# Tuning a nanobody against the exodeoxyribonuclease 7 small subunit

The target is the small subunit of exodeoxyribonuclease 7 from Microbacteriaceae, and the binder is a 114-residue nanobody. Every structure and outcome here is a prediction from a modelled complex, with nothing measured.

Target: MASTPSTSRVSPGDAPTAGASTAGVSELSYEQARDELIRVVNDLEQGSSTLEQSLALWERGEALARRCEEWLIGAKARLDAARSASLSAANPGA

Starting nanobody: QVQLQESGGGLVQAGGSLRLSCAASGSSIRLAILGWYRQAPGKQREFVAISLLRLTDYAGSVKGRFTISRDNAKNTVYLQMNSLEPEDTAVYYCNVRLFLGNYWGQGTQVTVSA

Here is the predicted structure of the unmutated complex.
Amino acid sequence: MASTPSTSRVSPGDAPTAGASTAGVSELSYEQARDELIRVVNDLEQGSSTLEQSLALWERGEALARRCEEWLIGAKARLDAARSASLSAANPGA
Amino acid sequence: QVQLQESGGGLVQAGGSLRLSCAASGSSIRLAILGWYRQAPGKQREFVAISLLRLTDYAGSVKGRFTISRDNAKNTVYLQMNSLEPEDTAVYYCNVRLFLGNYWGQGTQVTVSA
């Protein structure tokens, strides 16, 4: 919850790697990523006052959307595997 | 699937104006990063204008003469080009970057005669 500033030795104007706006996204469940994506979209639609703020929100939205896509691809793969296993059991020696 | 259709190019005399349009289908552009790029014969494609929400920025060579705008209801991005110079002659491409995709139009030719 509490975060330590990661930039104590860098000026406030230095751009961090893309990871700063996307911190923690890779660990989210589908539902967590989806729910946060909805909030990011709402925040973008209400308008941020600066380009930097808008870009950071956009970058996070992109990462969240990609995370949701990763989950859906994984779920499809699991469904495909279950379907293939059922077919193998029904057609032994085919 | 997102498709982009540019229009509005053509031949114009130096000092003239054109407005390019890029109509998107298949997804909303409301939250997209929108851009215009151009490629002159024998050169690499170069940045012209970019927009995110109400924020815009431009290449130095076109600042003050070109304006990017969007109409979310028509799902269309525009480039208003004023005070055109022969050096603006190029194929102009629209770019739409969504969270899960990056799309380019087919290009529209702009030719500025002296």

Numbering is sequential along each chain. In CDR1, the binder's Arg30 forms a salt bridge with target Glu45, Leu31 touches Val41 and makes a backbone hydrogen bond to Trp58, and Ile33 rests on Trp58. In CDR2, leucines 52, 53 and 55 cover a patch including target Leu44, Leu51 and Leu55. In CDR3, Arg97, Phe99 and Leu100 follow the target helix from Trp58 to Glu69.

Below, swapped residues are always the binder's, and the residues they contact are the target's. Each variant is built on the best design so far, the reference, and its swaps are dropped unless it improves on that design.

## Leucine 55 to tyrosine, leucine 100 to phenylalanine

Leu55 touches target Leu51, while Leu100 lies across Ala65, Arg66 and Glu69. Relative to the reference, this variant is predicted to bind about the same.

Tyr55 adds Thr50 and hydrogen bonds to the backbone of Ser49 and Leu51, but Phe100 keeps only Ala65, which binder Phe99 loses. Gains and losses may cancel.

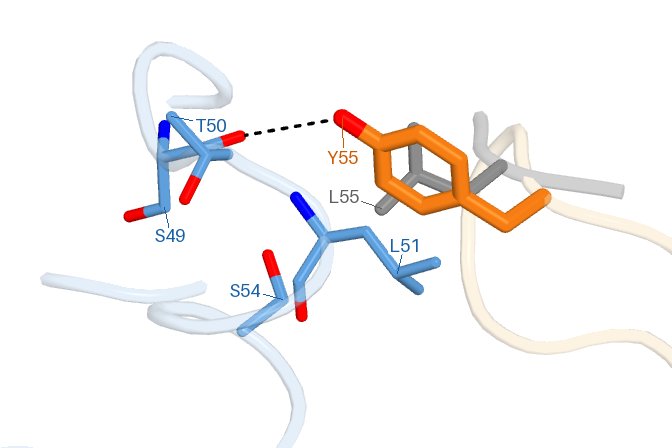
Leucine 55 to tyrosine near target Ser49 and Leu51, with the old side chain gray, the new one orange and the target blue. Dashes in these pictures mark polar contacts in a single prediction; the discussion ignores those that don't recur across predictions.

## Leucine 53 to phenylalanine, leucine 100 to proline

Leu53 sits against target Leu44, and Leu100 against Ala65, Arg66 and Glu69. The predicted association is far weaker than the reference's.

No reliable binding arrangement emerges. Proline may distort CDR3, or phenylalanine's ring may crowd Leu44.

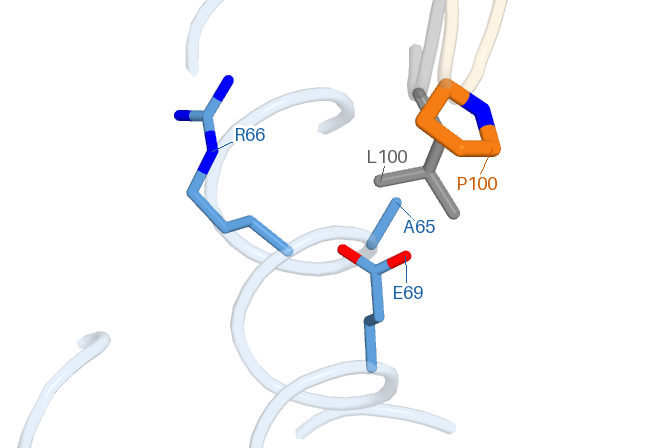
Leucine 100 to proline, overlaid on the earlier pose, beside target Ala65, Arg66 and Glu69.

## Leucine 55 to asparagine, leucine 100 to phenylalanine

Again, Leu55 starts on target Leu51, and Leu100 on Ala65, Arg66 and Glu69. Following these swaps, the complex is predicted to be more stable, and both carry forward.

Asn55 keeps Leu51 and hydrogen-bonds to the Ser49 backbone, while Phe100 touches Ala65 and Glu69. The tyrosine variant also has Phe100, so the difference between them comes from position 55. A compact amide may fit the target's exposed loop better than a bulky ring.

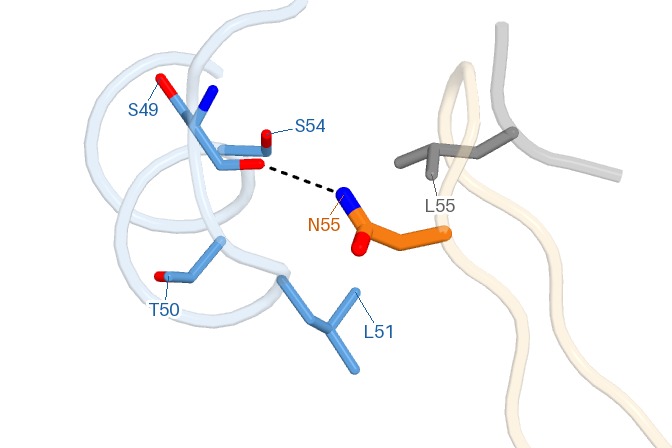
Leucine 55 to asparagine beside target Ser49, Thr50 and Leu51.

## Isoleucine 33 to asparagine, phenylalanine 99 to threonine

Ile33 leans on target Trp58, and Phe99 spans Leu37, Trp58, Gly61, Glu62 and Ala65. This variant is expected to bind far less strongly.

Its placement is uncertain. Two small polar residues likely cannot replace the nonpolar cover around Trp58.

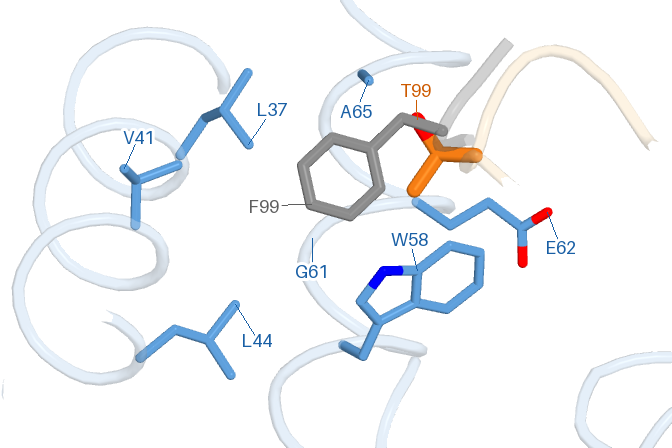
Phenylalanine 99 to threonine, overlaid on the earlier pose, near target Trp58 and Ala65.

## Leucine 52 to glycine, asparagine 55 to leucine

Leu52 contacts target Ser54, Leu55 and Trp58, and Asn55 meets Ser49 and Leu51. The result is predicted to be a much poorer binder than the reference.

The model finds no convincing fit. Glycine could leave a cavity and loosen CDR2, while leucine cannot make the amide's hydrogen bond.

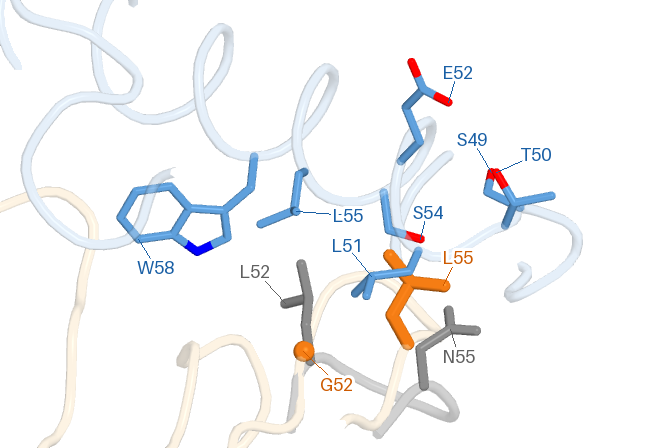
Leucine 52 to glycine and asparagine 55 to leucine, overlaid on the earlier pose, near target Leu51 and Trp58.

## Arginine 97 to isoleucine, leucine 98 to glutamate

Arg97 lies on target Trp58 and pairs with Glu62, whereas Leu98 only grazes both. Predicted association deteriorates sharply.

No dependable pose appears. Removing a positive charge and adding a negative one near Glu62 may cause repulsion.

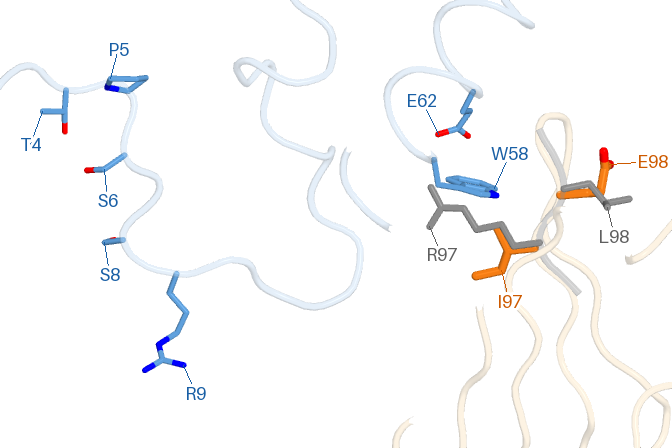
Arginine 97 to isoleucine and leucine 98 to glutamate, with target Trp58 and Glu62.

## Arginine 97 to lysine, phenylalanine 99 to tyrosine

Arg97 contacts target Trp58 and Glu62, and Phe99 reaches from Leu37 to Ala65. Relative to the reference, this variant is predicted to bind worse.

Lys97 keeps Trp58 but loses the salt bridge, and Tyr99 loses Leu37, though binder Asn55 gains a hydrogen bond to the Leu51 backbone. Burying tyrosine's hydroxyl could be costly, but neither swap is tested alone.

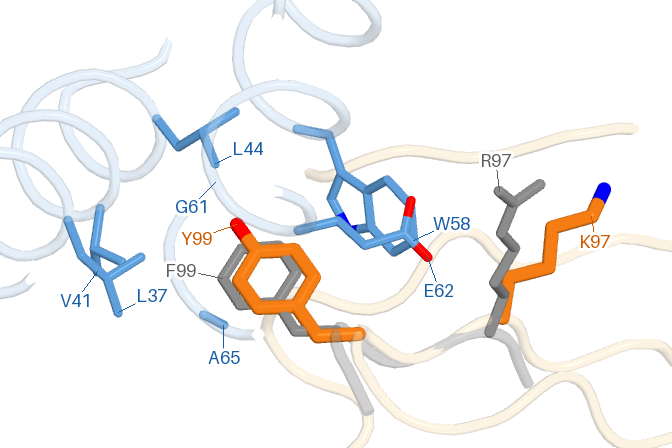
Arginine 97 to lysine and phenylalanine 99 to tyrosine near target Leu37, Trp58 and Glu62.

## Asparagine 55 to leucine, leucine 98 to glycine

Asn55 engages target Ser49 and Leu51, while Leu98 brushes Trp58 and Glu62. Modelled binding is weaker than in the reference.

The pose is unresolved. The amide's hydrogen bond is forfeited, and glycine may make CDR3 too flexible.

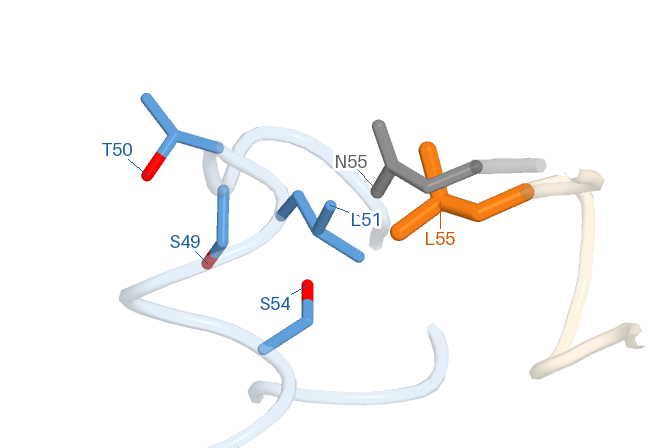
Asparagine 55 to leucine beside target Ser49 and Leu51.

## Asparagine 55 to proline, phenylalanine 99 to leucine

Asn55 sits by target Ser49 and Leu51, and Phe99 covers the surface around Trp58 and Gly61. The modelled complex becomes much less stable.

There is no trustworthy pose to inspect. Proline may bend CDR2, and leucine lacks the ring's broad, flat face.

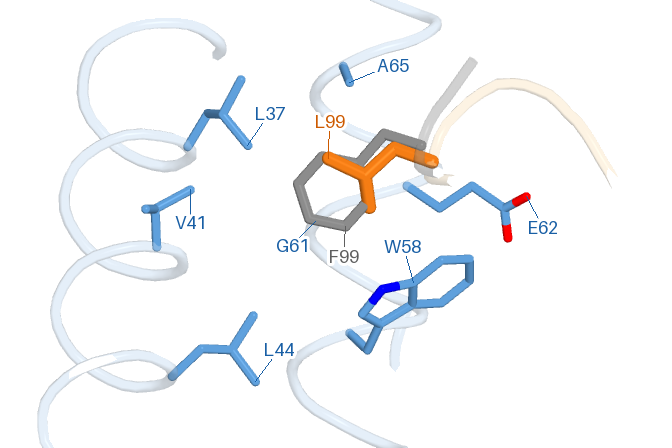
Phenylalanine 99 to leucine near target Trp58, Gly61 and Ala65.

## Leucine 31 to serine, arginine 54 to glycine

Leu31 contacts target Val41 and Trp58, and Arg54 rests against Gly47. This variant is predicted to bind far less strongly.

It has no well-defined position on the target. Serine could leave Val41 uncovered, while glycine removes a long side chain facing the target's loop.

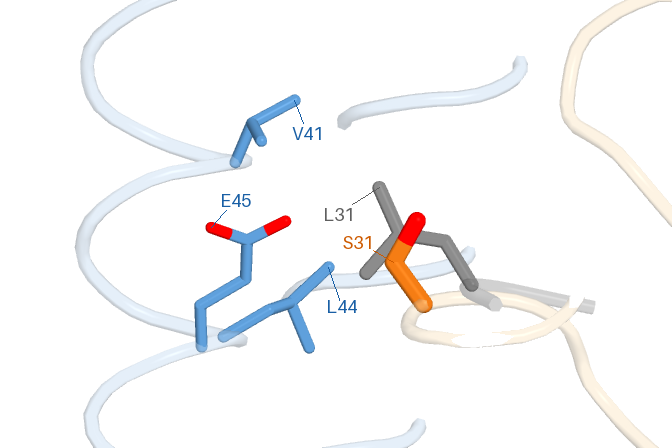
Leucine 31 to serine near target Val41, Leu44 and Glu45.

## Isoleucine 33 to tryptophan, phenylalanine 100 to valine

Ile33 touches target Trp58, and Phe100 touches Ala65 and Glu69. This is expected to be a far poorer binder than the reference.

Its docking is unclear. Tryptophan may be too large beside Trp58, and valine too short to reach along the helix.

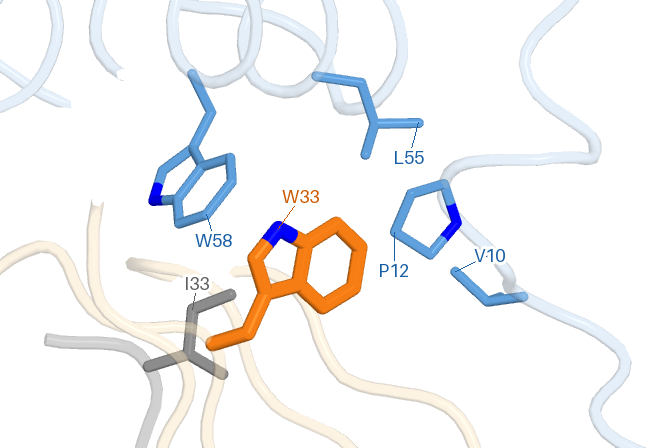
Isoleucine 33 to tryptophan, with target Leu55 and Trp58.

## Alanine 32 to serine, phenylalanine 99 to proline

Ala32 makes only glancing contact with target Trp58, which Phe99 packs against along with several neighbors. Association seems to deteriorate greatly in the model.

No credible pose results. Proline is the likelier cause, since it removes the aromatic ring and constrains the backbone, but serine cannot be excluded.

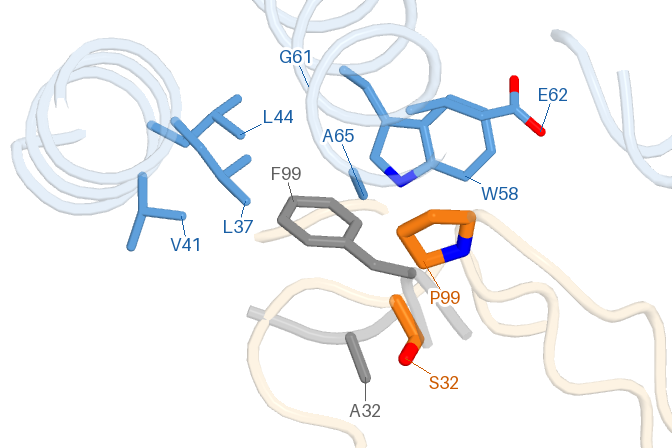
Alanine 32 to serine and phenylalanine 99 to proline near target Trp58 and Gly61.

## Isoleucine 33 to valine, leucine 52 to lysine

Both old residues touch target Trp58, and Leu52 also meets Ser54 and Leu55. Relative to the reference, the variant is predicted to bind far worse.

The model cannot place it reliably. Valine removes just one carbon, so a lysine charge on this largely nonpolar patch is the stronger suspect.

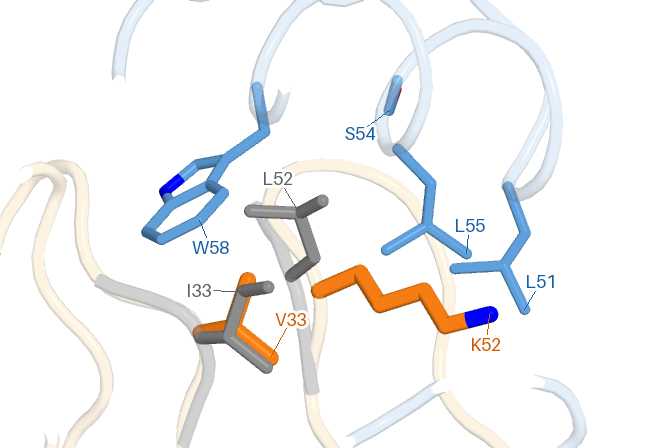
Isoleucine 33 to valine and leucine 52 to lysine, overlaid on the earlier pose, near target Leu55 and Trp58.

## Leucine 52 to threonine, leucine 53 to tryptophan

Leu52 lies on target Ser54, Leu55 and Trp58, and Leu53 on Leu44. The predicted interaction is much weaker than the reference's.

The binding geometry is uncertain. Threonine brings a hydroxyl to a nonpolar surface, and tryptophan, like phenylalanine earlier, may crowd Leu44.

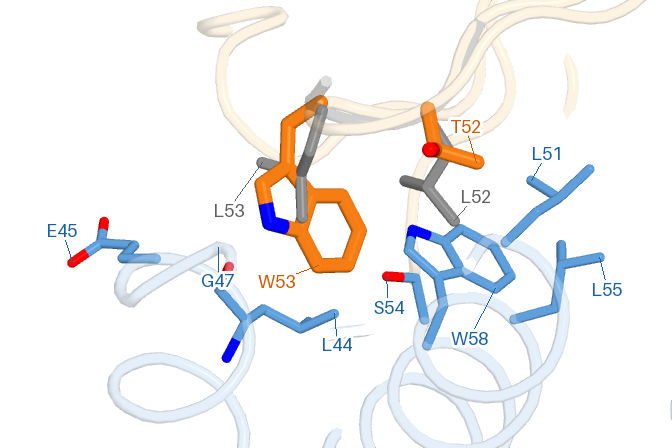
Leucine 52 to threonine and leucine 53 to tryptophan, overlaid on the earlier pose, near target Leu44 and Leu55.

## Isoleucine 33 to valine, arginine 97 to lysine

Ile33 and Arg97 both touch target Trp58, and Arg97 also pairs with Glu62. The complex is predicted to be more stable, so this becomes the reference.

Val33 and Lys97 keep Trp58, while Val33 and binder Ile50 both gain target Leu55. Slimmer side chains may let the surfaces settle closer, even without the salt bridge. Each swap also appears in an earlier losing variant, which casts suspicion on their partners there, Lys52 and Tyr99.

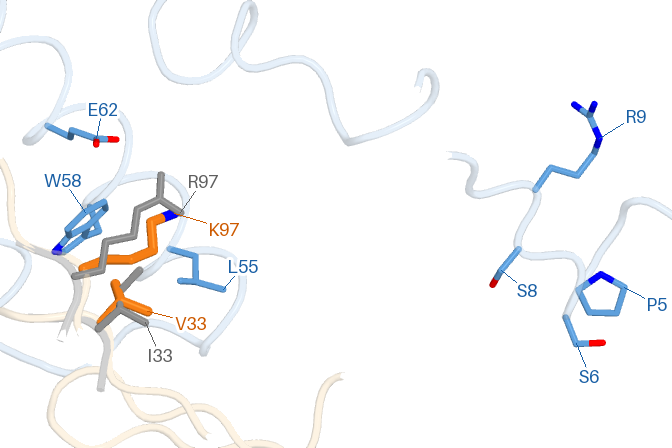
Isoleucine 33 to valine and arginine 97 to lysine, with target Leu55, Trp58 and Glu62.

## Arginine 54 to proline, phenylalanine 99 to leucine

Arg54 now touches target Gly47 and hydrogen-bonds to the Gln46 backbone, and Phe99 has added Val41 to its contacts. This variant is expected to bind far less strongly.

No clear pose emerges. Proline cannot donate a hydrogen bond, and leucine again may underfill the ring's site.

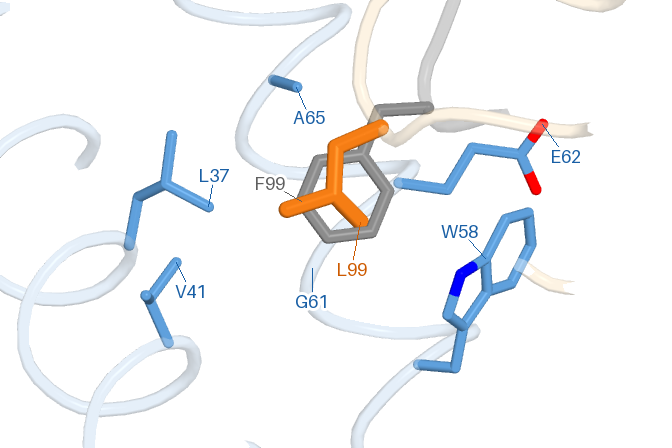
Phenylalanine 99 to leucine among target Leu37, Val41 and Trp58.

## Valine 33 to threonine, leucine 98 to histidine

Val33 contacts target Leu55 and Trp58, while Leu98 skims Trp58 and Glu62. The variant is predicted to be a much poorer binder.

Its placement is doubtful. Threonine resembles valine in shape, so polarity may be the problem, unless histidine disturbs CDR3.

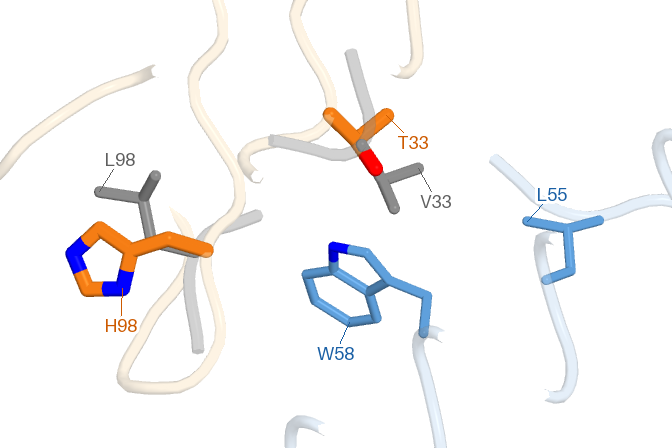
Valine 33 to threonine and leucine 98 to histidine, with target Leu55 and Trp58.

## Leucine 52 to valine, leucine 53 to glutamine

Leu52 touches target Ser54, Leu55 and Trp58, and Leu53 touches Leu44. Predicted association improves, and both swaps are kept.

Val52 shifts to Leu51 and Ser54, and Gln53 retains Leu44. Binder Phe99 trades Leu37 for a backbone hydrogen bond to Arg66, which Phe100 now touches too, while Asn55 loses its bond to Ser49. The nanobody may have reseated slightly, but these mixed changes don't clearly explain the gain.

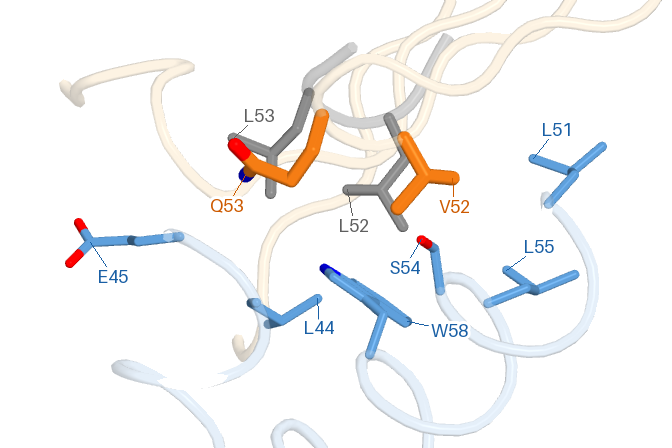
Leucine 52 to valine and leucine 53 to glutamine near target Leu44, Leu51 and Ser54.

## What this target wants from a binder

The best design overall carries Val33, Val52, Gln53, Asn55, Lys97 and Phe100. It is predicted to bind far better than the start, with moderate confidence in the modelled interface.

Final nanobody: QVQLQESGGGLVQAGGSLRLSCAASGSSIRLAVLGWYRQAPGKQREFVAISVQRNTDYAGSVKGRFTISRDNAKNTVYLQMNSLEPEDTAVYYCNVKLFFGNYWGQGTQVTVSA

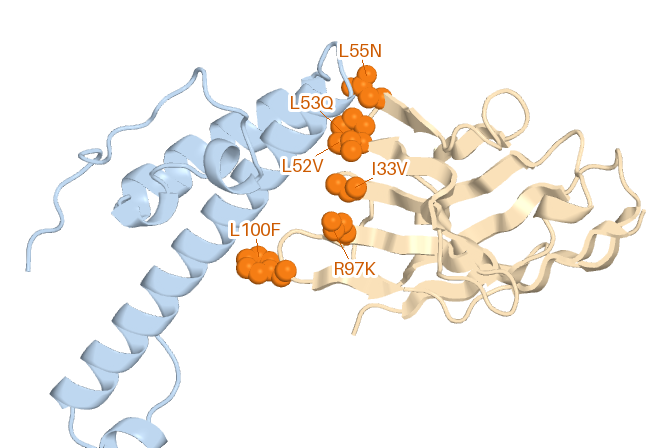
The final complex, with the target pale blue, the binder pale orange and the changed side chains as orange spheres.

The predictions favor nonpolar packing around target Trp58, supplied by binder Val33, Phe99 and the long side chain of Lys97. Every variant replacing Phe99 fares worse, although always with a second swap. Binder Leu31 covers target Val41, and Phe100 extends the interface over Ala65, Arg66 and Glu69.

In the binder's CDR2, they favor a compact aliphatic residue at 52, a nonaromatic one at 53 and a small amide at 55, which ends up hydrogen-bonded to target Ser54. Binder Arg30 and Arg54 provide polar contacts to target Glu45 and Gln46, whereas the salt bridge to Glu62 appears dispensable.

With the caveat that all swaps come in pairs, the predictions argue against new prolines or glycines in the binding loops, polar residues at 33 or 52, large rings at 33 or 53, and replacing Leu98, which may support CDR3 despite its slight contact with the target.